Side-chain changes in a minibinder against a bacterial UPF0033 domain-containing protein

The starting design is an 84-residue minibinder that rests its first and third helices against the target, a bacterial UPF0033 domain-containing protein. All structures and binding effects here are computed, so they are plausible estimates rather than measurements.

Target sequence: MSQRHVLDCHRLLCPLPVIRVQDRVAQLAPGDELEAVCTDSGALSDIPAWCRLNGHQVLETRENDGEYVVVLRVGGDPA

Starting design: LRRLNRALRLTKQIDQIDVSKDPGAFEKKLKMKEKTIKEMFRNDMGNPDIRTLFRSLMRIFRVFRKMLRDVRAGKPPSKYHQNQ

Computed backbone of the complex, before any changes:
Amino acid sequence: MSQRHVLDCHRLLCPLPVIRVQDRVAQLAPGDELEAVCTDSGALSDIPAWCRLNGHQVLETRENDGEYVVVLRVGGDPA
Amino acid sequence: LRRLNRALRLTKQIDQIDVSKDPGAFEKKLKMKEKTIKEMFRNDMGNPDIRTLFRSLMRIFRVFRKMLRDVRAGKPPSKYHQNQ
């Protein structure tokens, strides 16, 4: 069963949230979901760009009260 | 892609150094890693997703350089994190 995990990226300037996402995704399986909660608006550009390069799917982006959230689904490992 | 993921990890290594405790070590790592990252991406700028991430990498390195300058001027380093 896929699970959604939450990753705290508060108070990190880009591209540091991407680094956290990369490290966490390495521990996840294809189909798992990761919700990255960030406070740098650059995360809305950087995390999706990283996902496209690595074969992960962006499911949703949200913006509330200074938080910028990207939800991704872990893709299979690109050959 | 492997170069991008490695560049992100190299940037993390600098973030882990306390510039106030050892500004010389911080500077050495900063200069070496910035040069390495620029070389990694010299010929890959046709991909817009790579350009986006490279721009962010160069932006945080400017922040790292600002922190170093502040410490050497006898000031507390600017936080590269958003103020708390």
């Amino acid at each position: 069963m896929s699970q959604r995990h939450v990753l705290d990226c508060h108070r990190l300037l880009c591209p540091l949230p991407v680094i956290r996402v990369q490290d966490r995704v390495a521990q996840l399986a294809p189909g798992d979901e990761l919700e990255a909660v960030c406070t740098d608006s650059g995360a809305l550009s950087d995390i999706p760009a990283w996902c496209r390069l690595n074969g992960h799917q962006v499911l949703e982006t949200r913006e509330n009260d200074g938080e910028y959230v990207v939800v991704l689904r872990v893709g299979g490992d690109p050959a | 892609l492997r170069r991008l993921n490695r560049a992100l990890r190299l940037t993390k290594q600098i973030d882990q150094i306390d510039v106030s405790k050892d500004p010389g070590a911080f500077e050495k790592k900063l200069k070496m890693k910035e040069k390495t990252i620029k070389e990694m991406f010299r010929n890959d700028m046709g991909n817009p997703d790579i350009r986006t991430l490279f721009r962010s990498l160069m932006r945080i390195f400017r922040v790292f350089r600002k922190m170093l300058r502040d410490v050497r001027a006898g000031k507390p380093p600017s936080k590269y994190h958003q103020n708390q």

On helix 1, binder L8, T11 and K12 gather around target I19, and K12 forms a salt bridge with target D23. On helix 3, binder D49 pairs with target R52, binder S56 hydrogen-bonds to target D46, and binder L57 and I60 cover target P15. The binder's C-terminal loop reaches target L12, L16 and T39. Each change is made to the working design, the best so far, and judged against it.

What does R59→W do in binder helix 3?

Result: The design ranks about the same, and R59 stays. Arginine forms a salt bridge with target D40, whereas tryptophan only grazes target L13 and C14. The hydrogen bond from binder Q82 to target T39 also goes, so neither polar link appears essential.

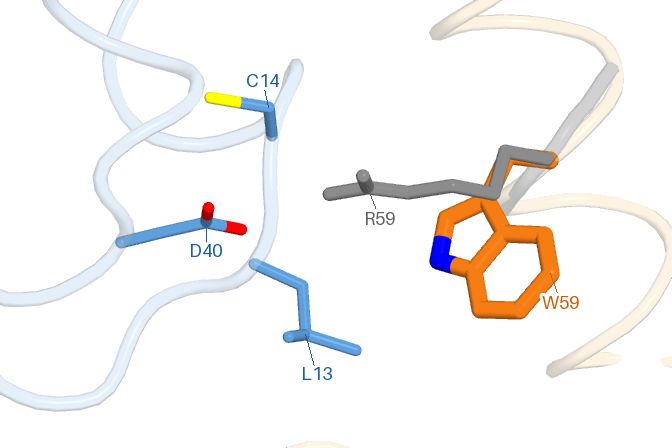
R59→W near target L13, C14 and D40, with the old side chain gray, the new one orange and target residues blue. Dashes in these pictures mark polar contacts in a single prediction; the text counts only contacts that most of the models share.

How does K33→M, in binder helix 2, fare?

Result: The calculation favors it, and M33 enters the working design. Neither side chain keeps contact with the target. Elsewhere, binder L1 loses touch with target N54, and binder N5 loses its packing against target Q22 and its hydrogen bond to target W50. These contacts do not explain the gain.

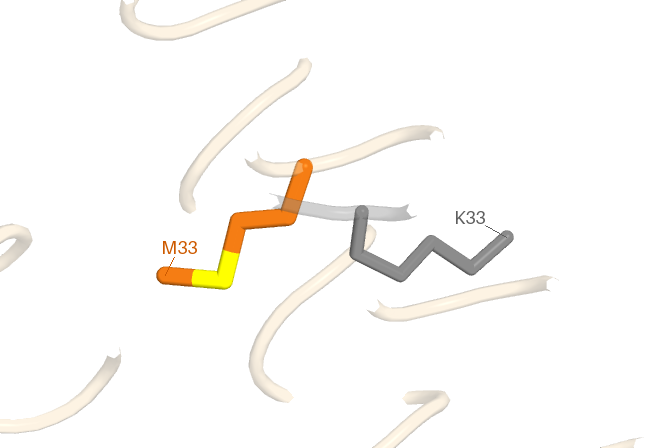
K33→M, with no target residue close enough to draw.

What follows when N5→Q lengthens an amide side chain in binder helix 1?

Result: Predicted binding is essentially unchanged, so N5 remains. Asparagine now only brushes target Q22, and glutamine finds no lasting partner despite its longer reach.

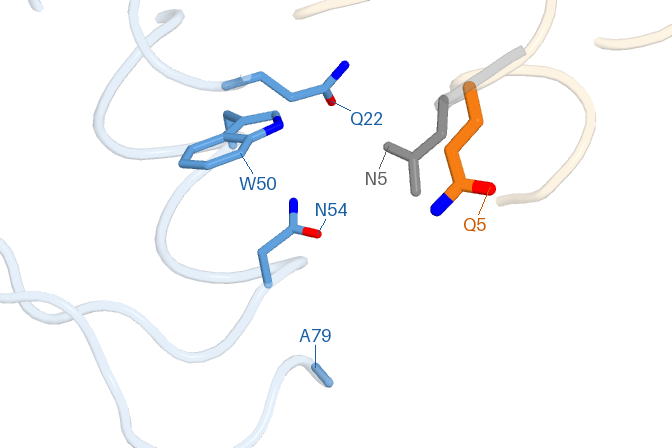
N5→Q with target Q22, W50, N54 and A79.

Does R9→K, also in binder helix 1, make a difference?

Result: The ranking hardly moves, and R9 is kept. Both residues are positively charged and neither steadily engages the target, which probably makes them interchangeable here.

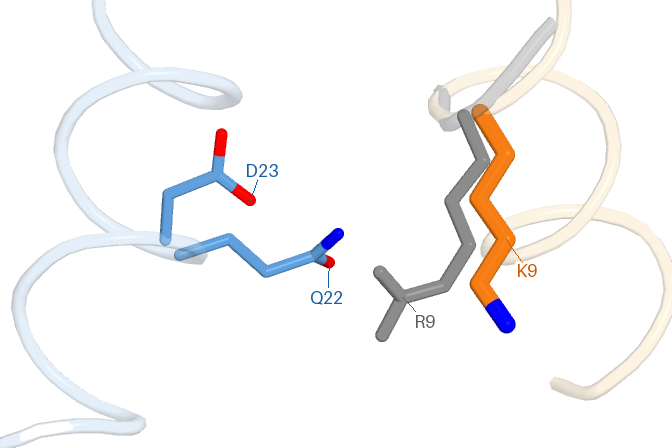
R9→K with target Q22 and D23.

What is the effect of Q82→E in the binder's C-terminal loop?

Result: By the model, this design is about as likely to bind, and Q82 stays. In the working design, glutamine lies against target L13 and D40, hydrogen-bonds to target T39 and makes a backbone-to-backbone hydrogen bond with target R11. The negatively charged glutamate simply rests against R11, while binder H81 gains contact with target L12. The loop seems to have alternative arrangements of similar worth.

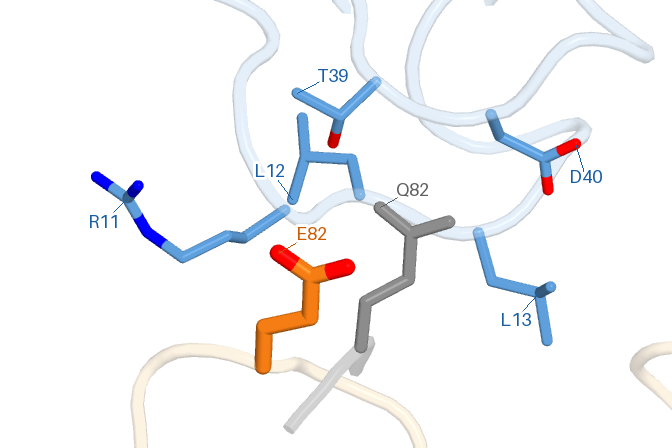
Q82→E among target R11, L12, L13, T39 and D40.

How does the neighboring binder change, N83→H, compare?

Result: The design ranks better, and H83 is carried forward with M33. Neither the old amide nor the new imidazole ring holds a steady target contact in this comparison, so the reason is unclear.

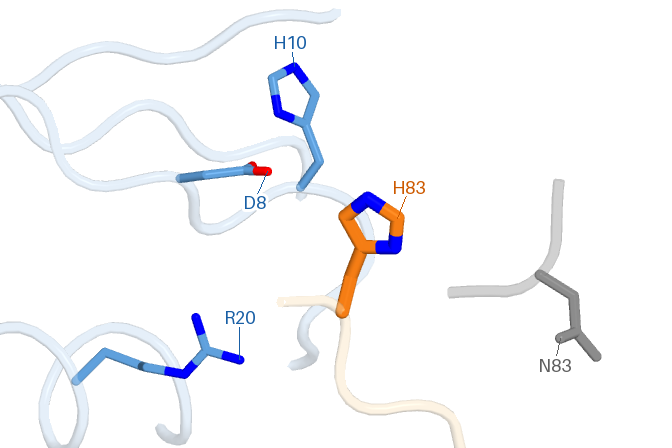
N83→H with target D8, H10 and R20, the old binder superimposed on the new one.

What happens with I60→M in binder helix 3?

Result: The modelled interaction gets much weaker, and I60 is retained. Both side chains touch target L13, P15 and L16. Binder S56 loses contact with target C14, while binder N5 regains links to target Q22 and W50. Trading a branched side chain for a longer, flexible one may shift how this particular design sits, although the partners at position 60 are unchanged.

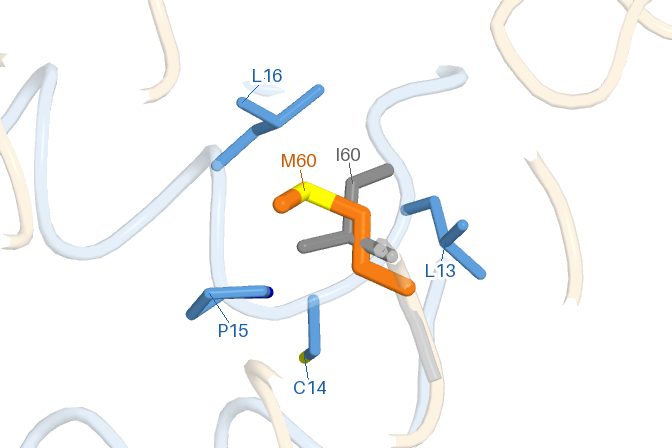
I60→M beside target L13, C14, P15 and L16.

How does the model respond to T52→A in binder helix 3?

Result: This design is predicted to bind more weakly, so T52 stays. Threonine sits against target S45 and A49, while alanine only skims target S45 and D46. The smaller side chain probably leaves this face of the target helix less well covered.

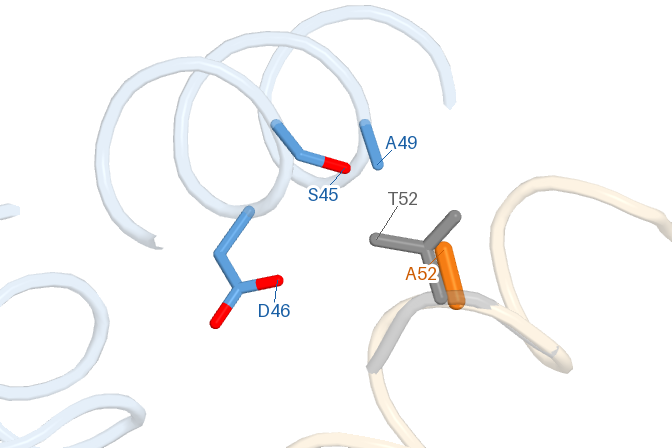
T52→A facing target S45, D46 and A49.

What does Y80→L do in the binder's C-terminal loop?

Result: The calculation has no clear preference, and Y80 remains. Leucine touches target L16 just as tyrosine does, and binder Q82 picks up a hydrogen bond to target T39. Nonpolar bulk seems sufficient here, with or without an aromatic ring.

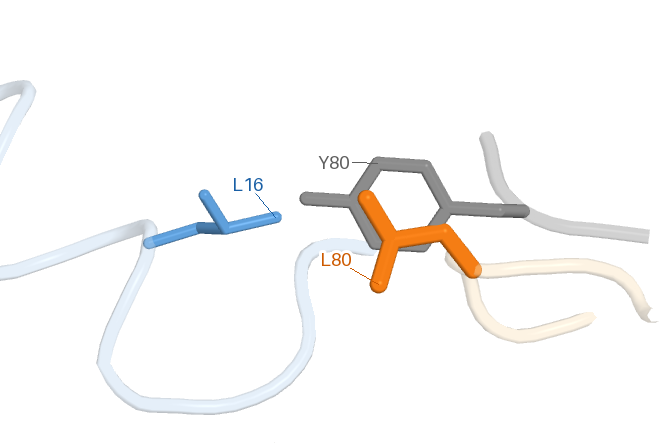
Y80→L next to target L16.

What comes of Q84→W at the binder's C-terminus?

Result: The design ranks far worse, and Q84 is kept. Neither residue settles against the target, and the only contact gained is between binder N5 and target Q22. A large aromatic group without a partner may be a liability, but the contacts do not account for so large a drop.

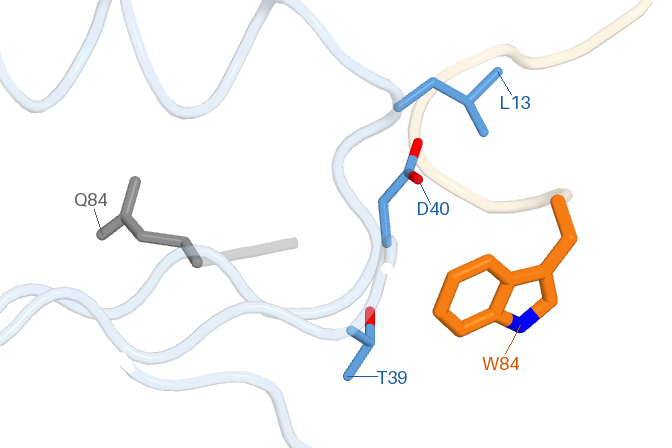
Q84→W with target L13, T39 and D40, the old binder superimposed on the new one.

How does L8→I, a swap of isomers in binder helix 1, turn out?

Result: The calculation strongly disfavors it, so L8 stays. Leucine touches target P15 and I19. Isoleucine keeps I19 but trades P15 for target V18 and Q22. Contacts also appear from binder L4 to target L53, binder N5 to target Q22 and binder Q82 to target T39, so added contacts need not mean a better design. Isoleucine branches closer to the backbone, and its shape may suit the nonpolar patch around target P15 less well.

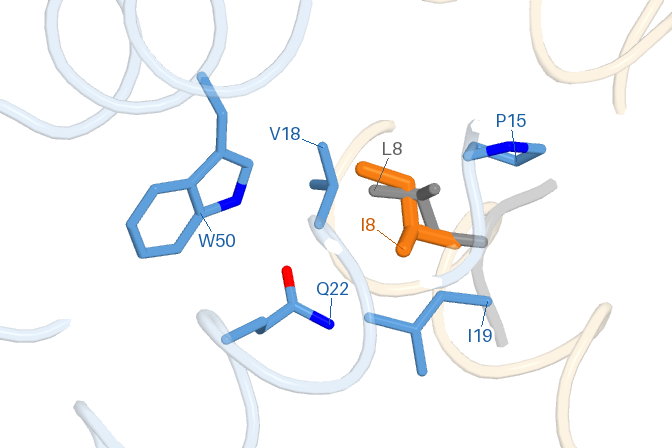
L8→I among target P15, V18, I19, Q22 and W50.

What about L1→V at the binder's N-terminus?

Result: Binding becomes less likely by the model, and L1 is retained. Both residues contact target L53. With valine, binder N5 hydrogen-bonds to target W50 and N54, and binder L8 reaches target V18. The shorter side chain may cover target L53 less fully, though the contacts alone do not show why it loses.

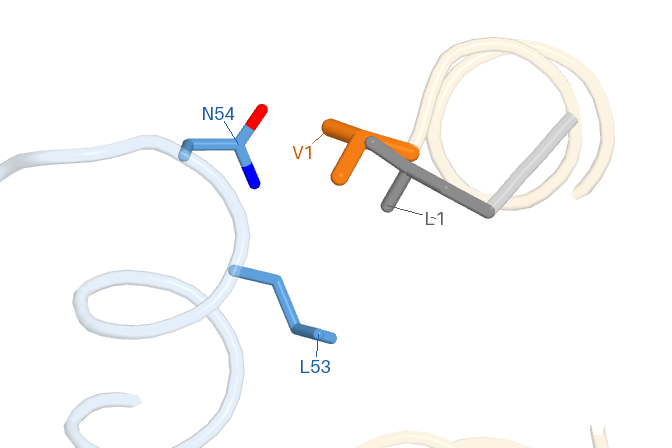
L1→V beside target L53 and N54.

Where does T52→R, in binder helix 3, rank?

Result: It ranks worse, and threonine stays. The arginine keeps threonine's contacts with target S45 and A49, adding a salt bridge to target D46 and a hydrogen bond to the backbone of target G42. These bonds may not repay the cost of immobilizing a long, charged side chain and stripping away its water. Since alanine also loses, an intermediate size seems to fit this spot.

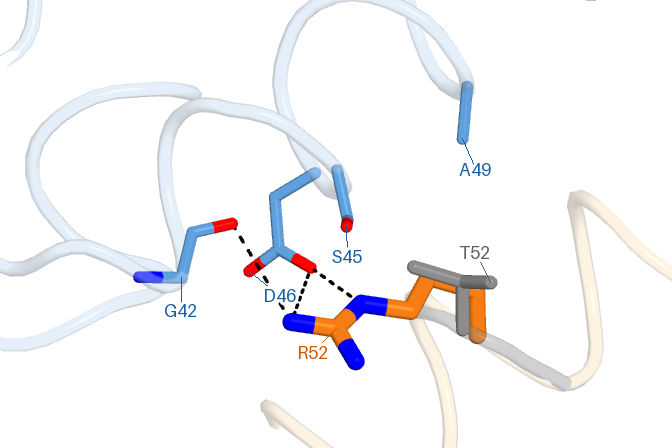
T52→R with target G42, S45, D46 and A49.

What is the outcome of I50→R in the same binder helix?

Result: The design is predicted to bind much more tightly, and R50 joins M33 and H83 in the working design. Arginine lies against target L53 as isoleucine does, and binder N5 gains a hydrogen bond to target Q22. Arginine's hydrocarbon stem may preserve the nonpolar contact while its charged tip faces water. It forms no salt bridge with the target, and the contacts leave the size of the gain unexplained.

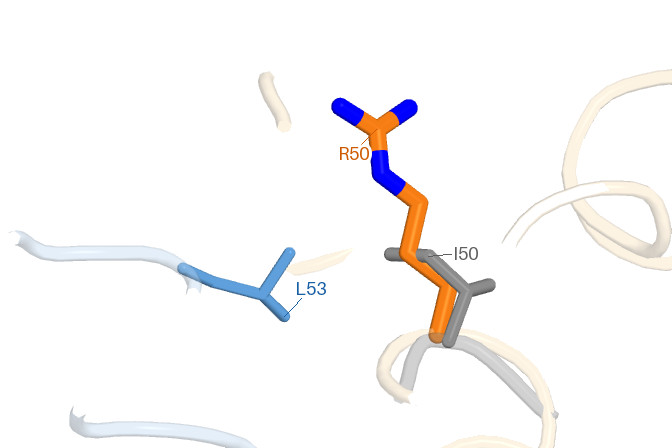
I50→R against target L53.

With binder R50 in place, what does I60→M do in helix 3?

Result: The modelled interaction stays about as strong, and I60 is kept. Methionine again shares isoleucine's contacts with target L13, P15 and L16, but this time binder S56 loses nothing. A change that is very costly in one design is neutral in another, which suggests that its effect depends on how the rest of the helix is seated.

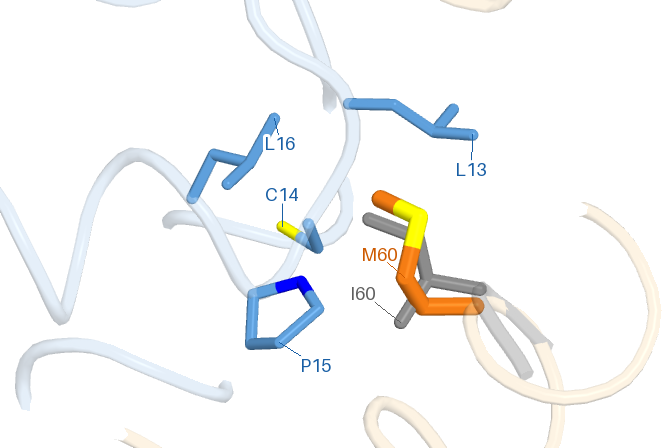
I60→M in the R50 design, with target L13, C14, P15 and L16.

How does Q82→Y fare in the binder's C-terminal loop?

Result: The two designs rank about level, so Q82 remains. Glutamine's hydrogen bond to target T39 gives way to tyrosine lying along target R11, L12 and L13. The added surface contact may roughly offset the lost bond.

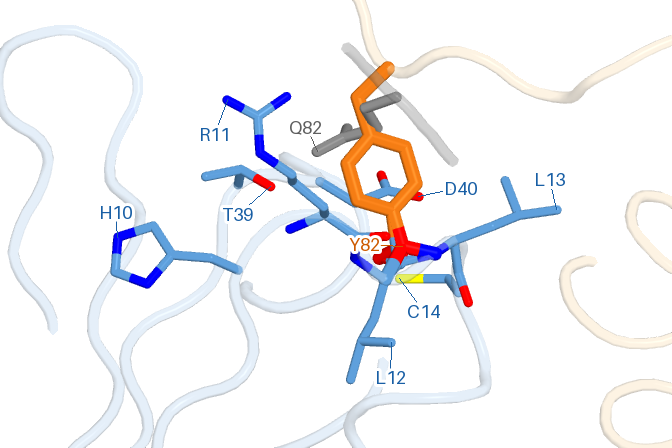
Q82→Y with target H10, R11, L12, L13, C14, T39 and D40.

The best design overall carries K33→M/I50→R/N83→H. It ranks far better than the start, and its interface is predicted with confidence. In this complex binder H83 touches target R11, while binder M33 still has no steady target partner.

Final design: LRRLNRALRLTKQIDQIDVSKDPGAFEKKLKMMEKTIKEMFRNDMGNPDRRTLFRSLMRIFRVFRKMLRDVRAGKPPSKYHQHQ

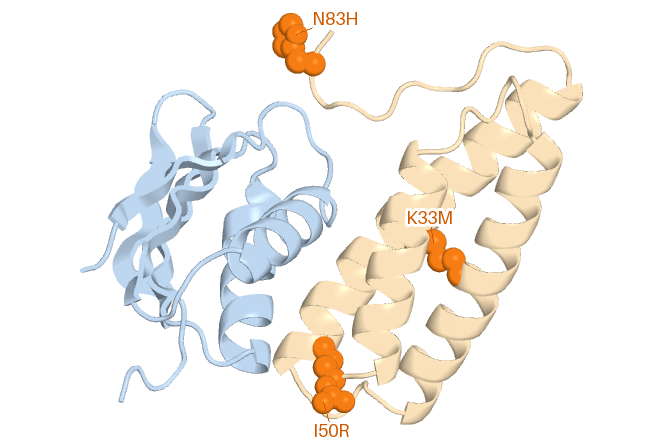
The whole final complex, with the target pale blue, the binder pale orange and the side chains that differ from the start as orange spheres.

The predictions favor a binder that covers the target's nonpolar patch of L13, P15, L16 and I19, using leucines at binder positions 8 and 57 and isoleucine at 60, while binder L53 meets target W50. Polar pairs flank this core: binder K12 with target D23, binder D49 with target R52, and binder S56 with target D46. Of these binder positions only 8 and 60 are varied, so the case for the others rests on their modelled contacts.

The calculation also prefers threonine at binder position 52, against target S45 and A49, and leucine at 1 and arginine at 50, both against target L53. It favors binder M33 and H83 for less evident reasons, and tolerates the changes tried at binder positions 5, 9, 59, 80 and 82. By the model, the binder residues to avoid are isoleucine at 8, tryptophan at 84, valine at 1, and alanine or arginine at 52, while methionine at 60 is neutral at best.